Engineer: The target is the DUF3240 domain-containing protein from Stenotrophomonas pictorum: MMPRVRLCLTFPRSLEATISDVLIAAPGLPGFTLISVEGHGGDFVNASTAERVRGRMDQRVLWMLVDQEKHQQVLALLRATVVSNLVHWWLEPVLDGGQLA

The starting antibody Fv, with each chain numbered sequentially, is: VH: DVQLKQSGPGLVQPSQSLSITCTVSGFSLSDYNVHWVRQSPGKGLEWLGVISKHGDTAYNAAFISRLTISKDNSKSQVFFKMNSLQANDTGIYYCGRGGILDAMYYWGQGTSVTVSS VL: DIQMTQTTSSLSASLGDRVTISCRASQDIYEVLNWYQQKPDGTVKLLIYYASRLHSGVPSRFSGSGSGTDYSLTISNLEQEDIATYFCQQAASYPRTFGGGTKLEIK

Modelled complex:
Amino acid sequence: MMPRVRLCLTFPRSLEATISDVLIAAPGLPGFTLISVEGHGGDFVNASTAERVRGRMDQRVLWMLVDQEKHQQVLALLRATVVSNLVHWWLEPVLDGGQLA
Amino acid sequence: DVQLKQSGPGLVQPSQSLSITCTVSGFSLSDYNVHWVRQSPGKGLEWLGVISKHGDTAYNAAFISRLTISKDNSKSQVFFKMNSLQANDTGIYYCGRGGILDAMYYWGQGTSVTVSS
Amino acid sequence: DIQMTQTTSSLSASLGDRVTISCRASQDIYEVLNWYQQKPDGTVKLLIYYASRLHSGVPSRFSGSGSGTDYSLTISNLEQEDIATYFCQQAASYPRTFGGGTKLEIK
């Protein structure tokens, strides 16, 4: 039984189509989930209305359930096409999972 | 039809700069990455760098201190500038459009560069 | 940097032959490997991407295979137009790197 992990990515909205297209085009990868989120990176967040509107980043979170060894293949595919230092990734352990039926 | 046309060949004096313009047609620079590769007798094919459809860049670490890639989407032009050329920088320089998994589907005609004293 | 090795620098074969060109990576590249053809006039074309995917318009006599560190390009039924130098290239990591090339000649 290969341990399964959740591969997670965060990235700006502008990279959504590029990253999604790479993962969709690649054979043999599992599906992914994409979530729209509001990012608060690195900056001191002030309460003014104008600064809050300007200071909020429209970001995406993407996750996939993969066998632990397969996450490197996913990263290699992304590195082949995506030119950016704004994509962050990590692995989360998965204790158990499956299709309900 | 997709084309990448490069500025003509050049003779470059040692320690001077090389500038190449890649003018593209048949596609938008906002839709595709553009790569730069050179070919030399001593080192074969070398990947130099890329500018993404979004304007982000990545460079081969061996060239990062002296190489700049930029573009103007409205003019359909990608600009390559490399400083401090020496004799071992002699070769043919190519621009190319990336495709699926960023493979270079289309290559420019090449720019022959000779660095001599 | 990932080193790409094509141990055969030149190859001679007859029309109609099957030829296999090898490419080895210094580490796993997860099949993120492309094959290019450079004609004698200097023009370069993509043949294969993702180790085994045939690029549009490329004749079906070209095929790619491999995994891990070992990859190959196979050309069946060699034709006169196949006189060229063939390069492998990995895109799994920065910088992208190329093999040294295999020059194919037809007797």
């Amino acid at each position: 039984m290969m341990p399964r992990v959740r591969l997670c990515l965060t990235f700006p909205r502008s990279l959504e189509a590029t990253i999604s297209d790479v993962l969709i085009a690649a054979p043999g990868l599992p599906g992914f989930t994409l979530i729209s989120v509001e990012g608060h990176g690195g900056d001191f967040v002030n309460a003014s209305t104008a600064e809050r509107v300007r200071g909020r980043m429209d970001q995406r979170v993407l996750w996939m359930l993969v066998d632990q060894e397969k996450h490197q293949q996913v990263l290699a595919l992304l590195r082949a096409t995506v030119v950016s230092n704004l994509v962050h990734w990590w692995l989360e352990p998965v204790l158990d999972g499956g299709q309900l039926a | 039809d997709v084309q990448l046309k490069q500025s003509g060949p050049g003779l470059v004096q040692p320690s001077q700069s090389l500038s190449i313009t890649c003018t593209v047609s048949g596609f938008s620079l906002s839709d595709y990455n553009v790569h730069w590769v050179r070919q030399s007798p001593g080192k074969g094919l070398e990947w130099l760098g890329v500018i993404s459809k979004h304007g982000d860049t990545a460079y081969n670490a061996a060239f990062i201190s002296r190489l700049t890639i930029s573009k103007d989407n409205s003019k359909s032009q990608v600009f390559f500038k490399m400083n401090s050329l020496q004799a071992n920088d002699t070769g043919i320089y190519y621009c190319g459009r990336g495709g699926i998994l960023d493979a270079m589907y289309y290559w420019g005609q090449g720019t022959s560069v000779t660095v001599s004293s | 940097d990932i080193q790409m090795t094509q141990t055969t620098s030149s190859l001679s074969a007859s029309l109609g032959d099957r030829v296999t060109i090898s490419c080895r990576a210094s580490q796993d590249i997860y099949e993120v490997l492309n094959w290019y053809q450079q004609k004698p006039d200097g023009t370069v074309k993509l043949l294969i991407y993702y180790a085994s995917r045939l690029h549009s318009g490329v004749p079906s006599r070209f095929s790619g295979s491999g995994s891990g560190t070992d990859y190959s390009l196979t050309i069946s039924n060699l034709e006169q137009e196949d006189i060229a130098t063939y390069f492998c290239q990995q895109a799994a990591s920065y910088p992208r790197t190329f093999g040294g090339g295999t020059k194919l000649e037809i007797k």

Analyst: All the structures and outcomes here come from computation, and none has been measured experimentally.

Engineer: What happens with light-chain Y30W and V32L together?

Analyst: The mutant is predicted to bind far more weakly. In the starting design, Y30 in CDR-L1 lies against Q72, Q73 and A76 on a target helix, and V32 also meets A76. Enlarging both may crowd that surface, but the mutant has no reliable placement and neither substitution can be singled out. The starting design remains the working design.

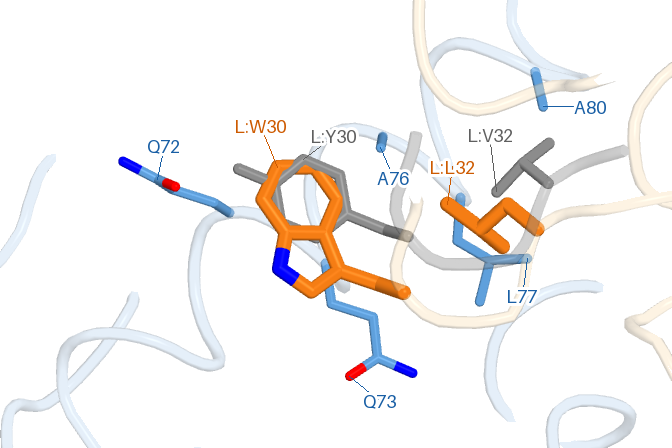
Light-chain Y30W and V32L near target Q72, Q73, A76, L77 and A80, with old side chains gray, new ones orange and target residues blue. These views use one predicted model apiece and draw its polar contacts as dashes; the text counts only contacts that most of the models share.

Engineer: What about heavy-chain A58G?

Analyst: Computed binding is essentially unchanged. This CDR-H2 position only grazes target V83 with either residue, so the methyl group probably contributes little. Alanine stays.

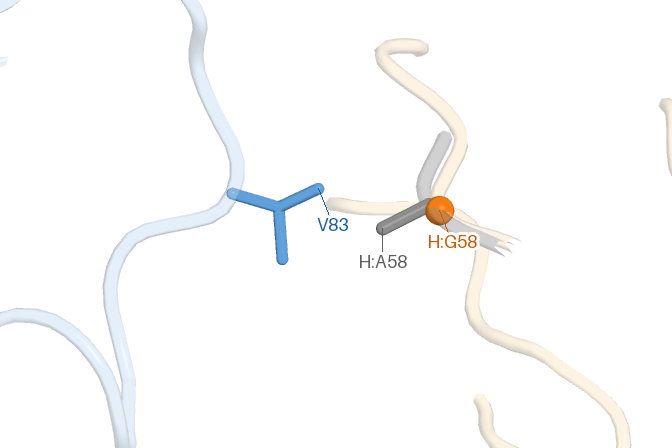
Heavy-chain A58G beside target V83.

Engineer: And light-chain A92V?

Analyst: Predicted affinity decreases sharply, and the substitution is dropped. A92 in CDR-L3 just brushes target A76 and R79. A branched side chain may not fit there with the helix in its original position, though the modelled complex is too uncertain to show it.

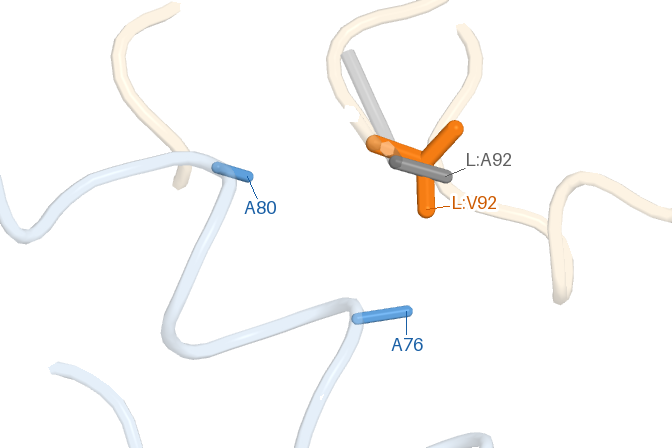
Light-chain A92V near target A76 and A80.

Engineer: Suppose heavy-chain L101D is combined with light-chain A92I and Y94L.

Analyst: The modelled interaction gets weaker. L101 in CDR-H3 rests on target L77, whereas aspartate only skims T81. The antibody shifts: I92 contacts L77 and makes a backbone hydrogen bond with it, and L94 meets A80, where tyrosine lightly touched R79, V82 and V83. Light-chain Y30 loses target Q72 and A76. Trading a hydrophobic contact for a charge plausibly costs something, as may the shift, but the effects can't be separated. None is kept.

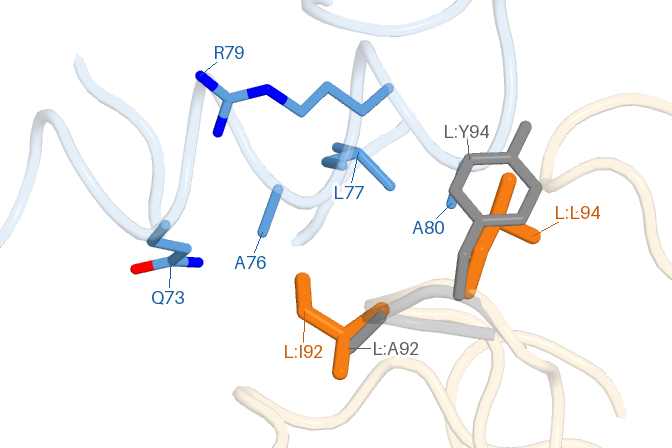
Light-chain A92I and Y94L near target Q73, A76, L77, R79 and A80, with the old binder laid onto the new pose.

Engineer: How does light-chain Y30M fare alone?

Analyst: It is expected to reduce affinity, so tyrosine stays. Methionine reaches the same target residues, Q72, Q73 and A76, so the contact partners don't explain the loss. A flat, rigid ring may cover this part of the helix better than a flexible chain.

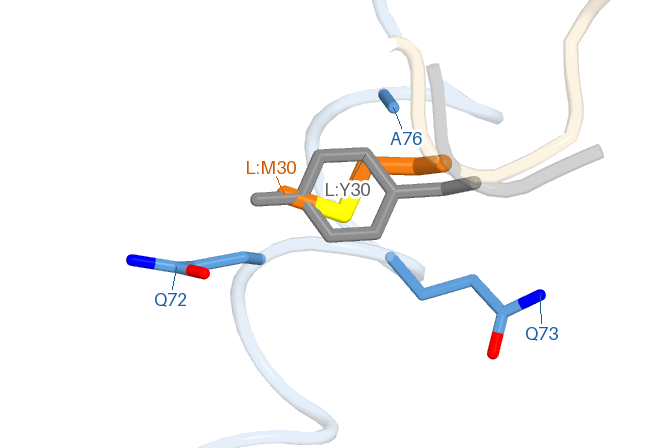
Light-chain Y30M against target Q72, Q73 and A76.

Engineer: What do heavy-chain D56E and light-chain A91T and R96K do together?

Analyst: Predicted affinity increases, and this mutant becomes the working design. In CDR-H2, D56 contacts target V83; the longer glutamate keeps that contact and also reaches S84 in the same loop, forming a hydrogen bond. In CDR-L3, T91 sits against target A80 as alanine did. K96 retains arginine's hydrogen bonds to the backbone of R79 and A80 but no longer presses against A80, which heavy-chain L101 now touches. The added reach is a plausible benefit, though credit belongs to the set.

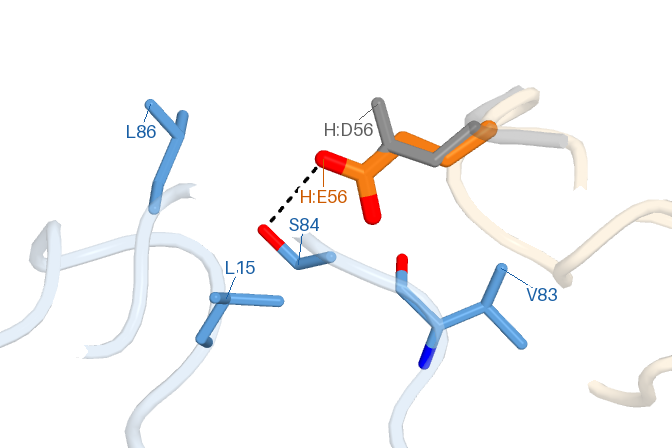
Heavy-chain D56E near target L15, V83, S84 and L86.

Engineer: From there, what about heavy-chain K53T and T57I with light-chain Y50W?

Analyst: Computed binding stays about level. K53 in CDR-H2 loses its contact and hydrogen bond with target T18, while position 57 only grazes V83 either way. In CDR-L2, Y50 touches target P27 and L77 and hydrogen-bonds to Q73; tryptophan keeps L77 but trades the others for A25 and A26. Gains and losses may cancel, and the working design is unchanged.

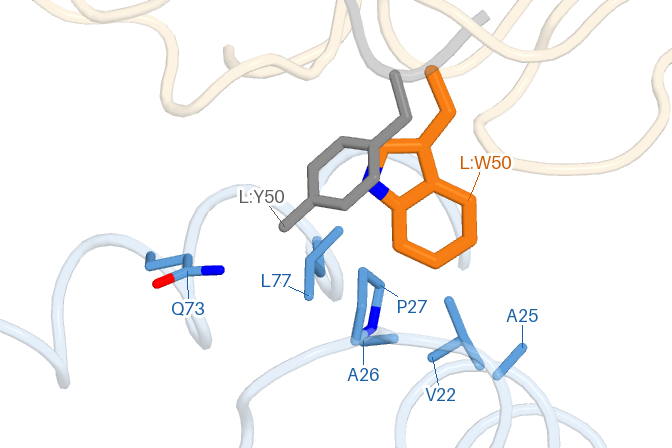
Light-chain Y50W near target V22, A25, A26, P27, Q73 and L77.

Engineer: And heavy-chain L101D with light-chain Y30R and K96S?

Analyst: Computed binding goes down steeply, and no dependable arrangement emerges. The working design uses L101 against target L77 and A80, Y30 against Q72, Q73 and A76, and K96 for bonds to the backbone of R79 and A80. Two broad contacts are handed to charged residues, and serine is probably too short to replace lysine. Any of these could matter, and all are discarded.

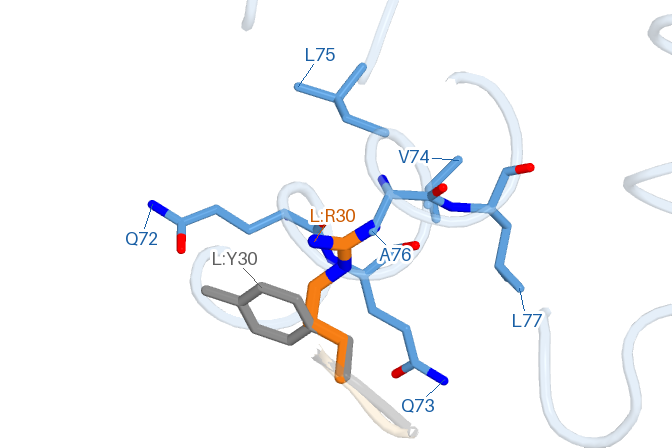
Light-chain Y30R near target Q72 through L77, with the mutant laid onto the earlier design's pose.

Engineer: What follows from heavy-chain S52K and T57H plus light-chain Y94L?

Analyst: This mutant is predicted to bind much more weakly and is set aside. S52 in CDR-H2 sits against target V83, T57 is at its fringe, and Y94 now hydrogen-bonds to the backbone of R79. Lysine may be too large beside V83, and leucine has no hydroxyl to offer. Without a trustworthy model of the complex, these remain guesses.

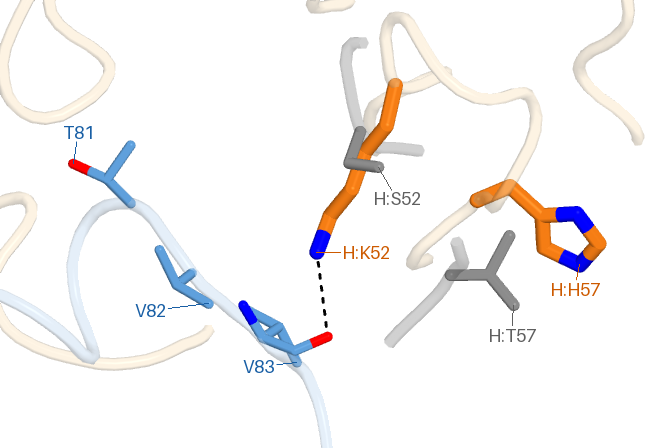
Heavy-chain S52K and T57H near target T81, V82 and V83.

Engineer: What about light-chain V32I by itself?

Analyst: The modelled interaction gets stronger, and I32 joins the working design. Both residues contact target A76 and L77, so isoleucine's extra carbon probably fills this hydrophobic patch more snugly. The gain comes even though light-chain T91 loses its packing against A80. The earlier leucine came paired with Y30W, so it offers no clean comparison.

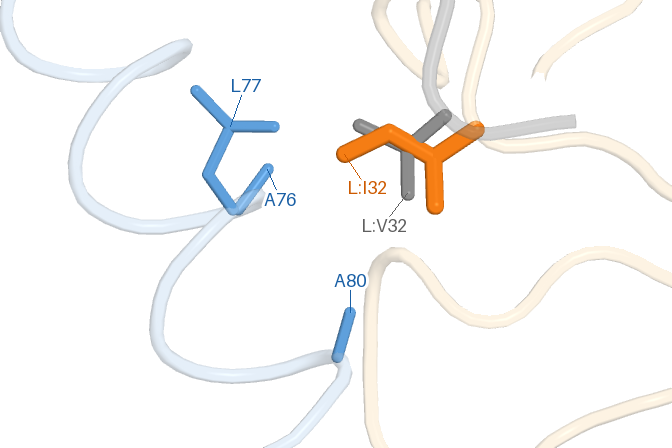
Light-chain V32I near target A76, L77 and A80.

Engineer: And heavy-chain S52F with K53T?

Analyst: Predicted affinity falls a long way, leaving the binding geometry unresolved, so neither is adopted. Originally, S52 meets target V83 and K53 hydrogen-bonds to T18. Since K53T was tolerated in an earlier combination, suspicion falls on phenylalanine, whose ring may not fit where serine does.

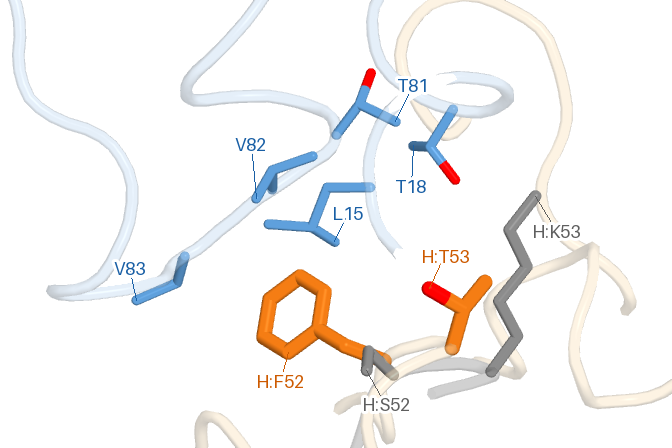
Heavy-chain S52F and K53T near target L15, T18, T81, V82 and V83.

Engineer: What happens with heavy-chain D102N and M104L, both in CDR-H3?

Analyst: The pair is expected to enhance affinity, and both enter the working design. D102 simply lies against target T81, while asparagine hydrogen-bonds to the backbone of A80 and T81. Its amide can donate to carbonyls at the helix end, which a charged aspartate cannot. Position 104 has no stable target contact with either residue, though it could act indirectly. Light-chain I32 also gains A80, while heavy-chain N33 loses its bond to T81 and H54 its bond to T18. Asparagine is the likelier contributor, but it isn't isolated.

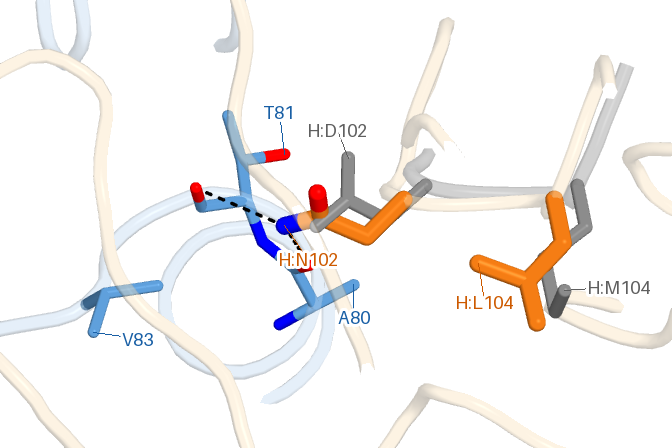
Heavy-chain D102N and M104L, with target A80, T81 and V83.

Engineer: How about heavy-chain E56D with light-chain S52T?

Analyst: Predicted affinity hardly moves. Aspartate gives up the contact and hydrogen bond with target S84 and rests on V83 instead. Light-chain position 52, in CDR-L2, stays clear of the target. This suggests the S84 bond is dispensable here, and cautions against crediting glutamate alone for the earlier gain. The working design stays as it is.

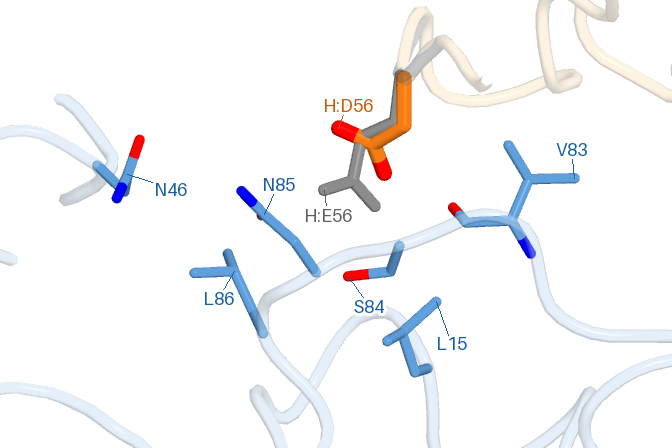
Heavy-chain E56D near target L15, N46, V83, S84, N85 and L86.

Engineer: And S52T on the heavy chain?

Analyst: That mutant is predicted to bind far more weakly, so serine remains. Threonine still contacts target V83, and light-chain Y94 even gains a hydrogen bond to the backbone of R79, so the contacts don't account for the drop. Taken with the lysine and phenylalanine mutants, it suggests a site with no room for even an extra methyl group.

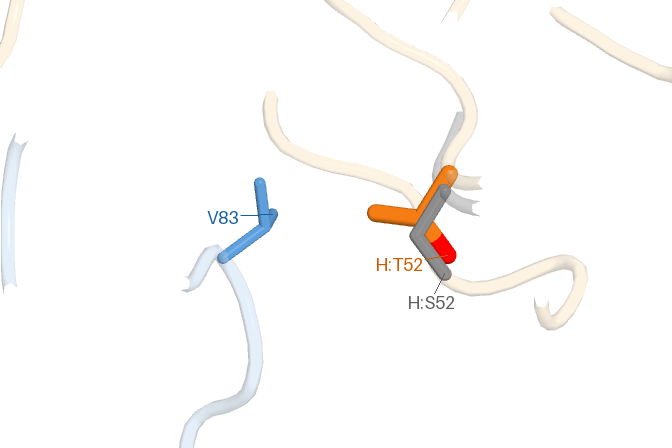
Heavy-chain S52T beside target V83.

Engineer: What does light-chain Y50A do?

Analyst: Computed binding goes down, and tyrosine is retained. By now Y50 only brushes target P27 and L77, and alanine makes no lasting contact. The ring may still shield the edge of the hydrophobic patch or support neighbouring loops.

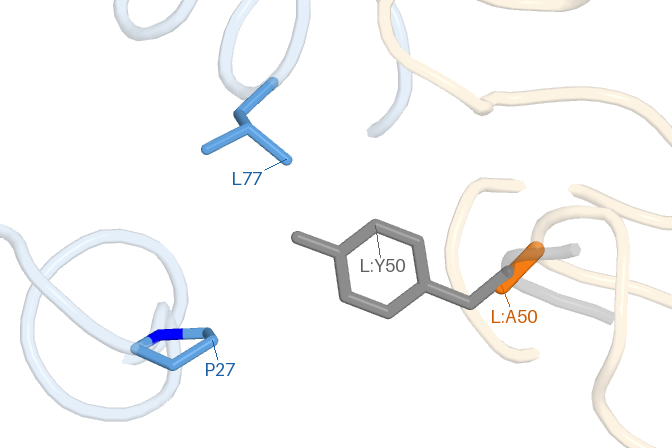
Light-chain Y50A near target P27 and L77.

Engineer: Which design comes out best overall?

Analyst: The working design, carrying heavy-chain D56E, D102N and M104L and light-chain V32I, A91T and R96K. It is predicted to bind far more tightly than the starting design, with a confidently modelled interface. Its sequence is: VH: DVQLKQSGPGLVQPSQSLSITCTVSGFSLSDYNVHWVRQSPGKGLEWLGVISKHGETAYNAAFISRLTISKDNSKSQVFFKMNSLQANDTGIYYCGRGGILNALYYWGQGTSVTVSS VL: DIQMTQTTSSLSASLGDRVTISCRASQDIYEILNWYQQKPDGTVKLLIYYASRLHSGVPSRFSGSGSGTDYSLTISNLEQEDIATYFCQQTASYPKTFGGGTKLEIK

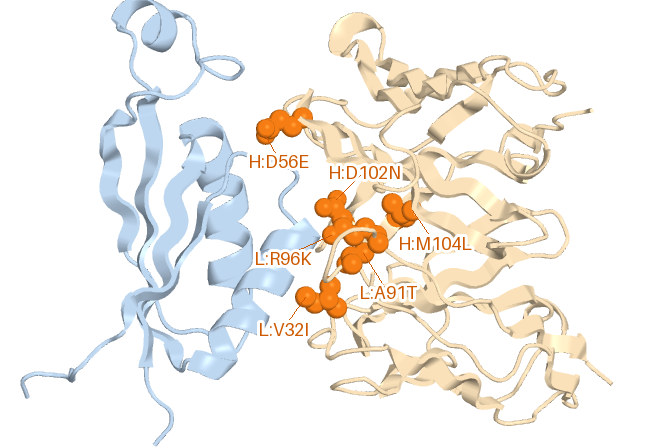
The whole final complex, with the target pale blue, the binder pale orange and side chains that differ from the start as orange spheres.

Engineer: So what does this target want from a binder?

Analyst: The predictions favor close coverage of the target helix from Q72 to T81 and the loop after it. That means tyrosine at light-chain 30 over Q72, Q73 and A76, and hydrophobic side chains, light-chain I32 and heavy-chain L101, around L77 and A80. Light-chain 50 does better with an aromatic ring than with alanine.

Where the helix ends, they favor hydrogen bonds to the target backbone: heavy-chain N102 to A80 and T81, and light-chain T91 to A80, K96 to R79 and Y94 to V82. Target V83 is met by heavy-chain V50 and the small S52, while either acidic residue serves at heavy-chain 56.

They argue against enlarging heavy-chain S52 or light-chain A92. Aspartate at heavy-chain 101 and leucine at light-chain 94 also look best avoided, though that evidence comes only from combined substitutions.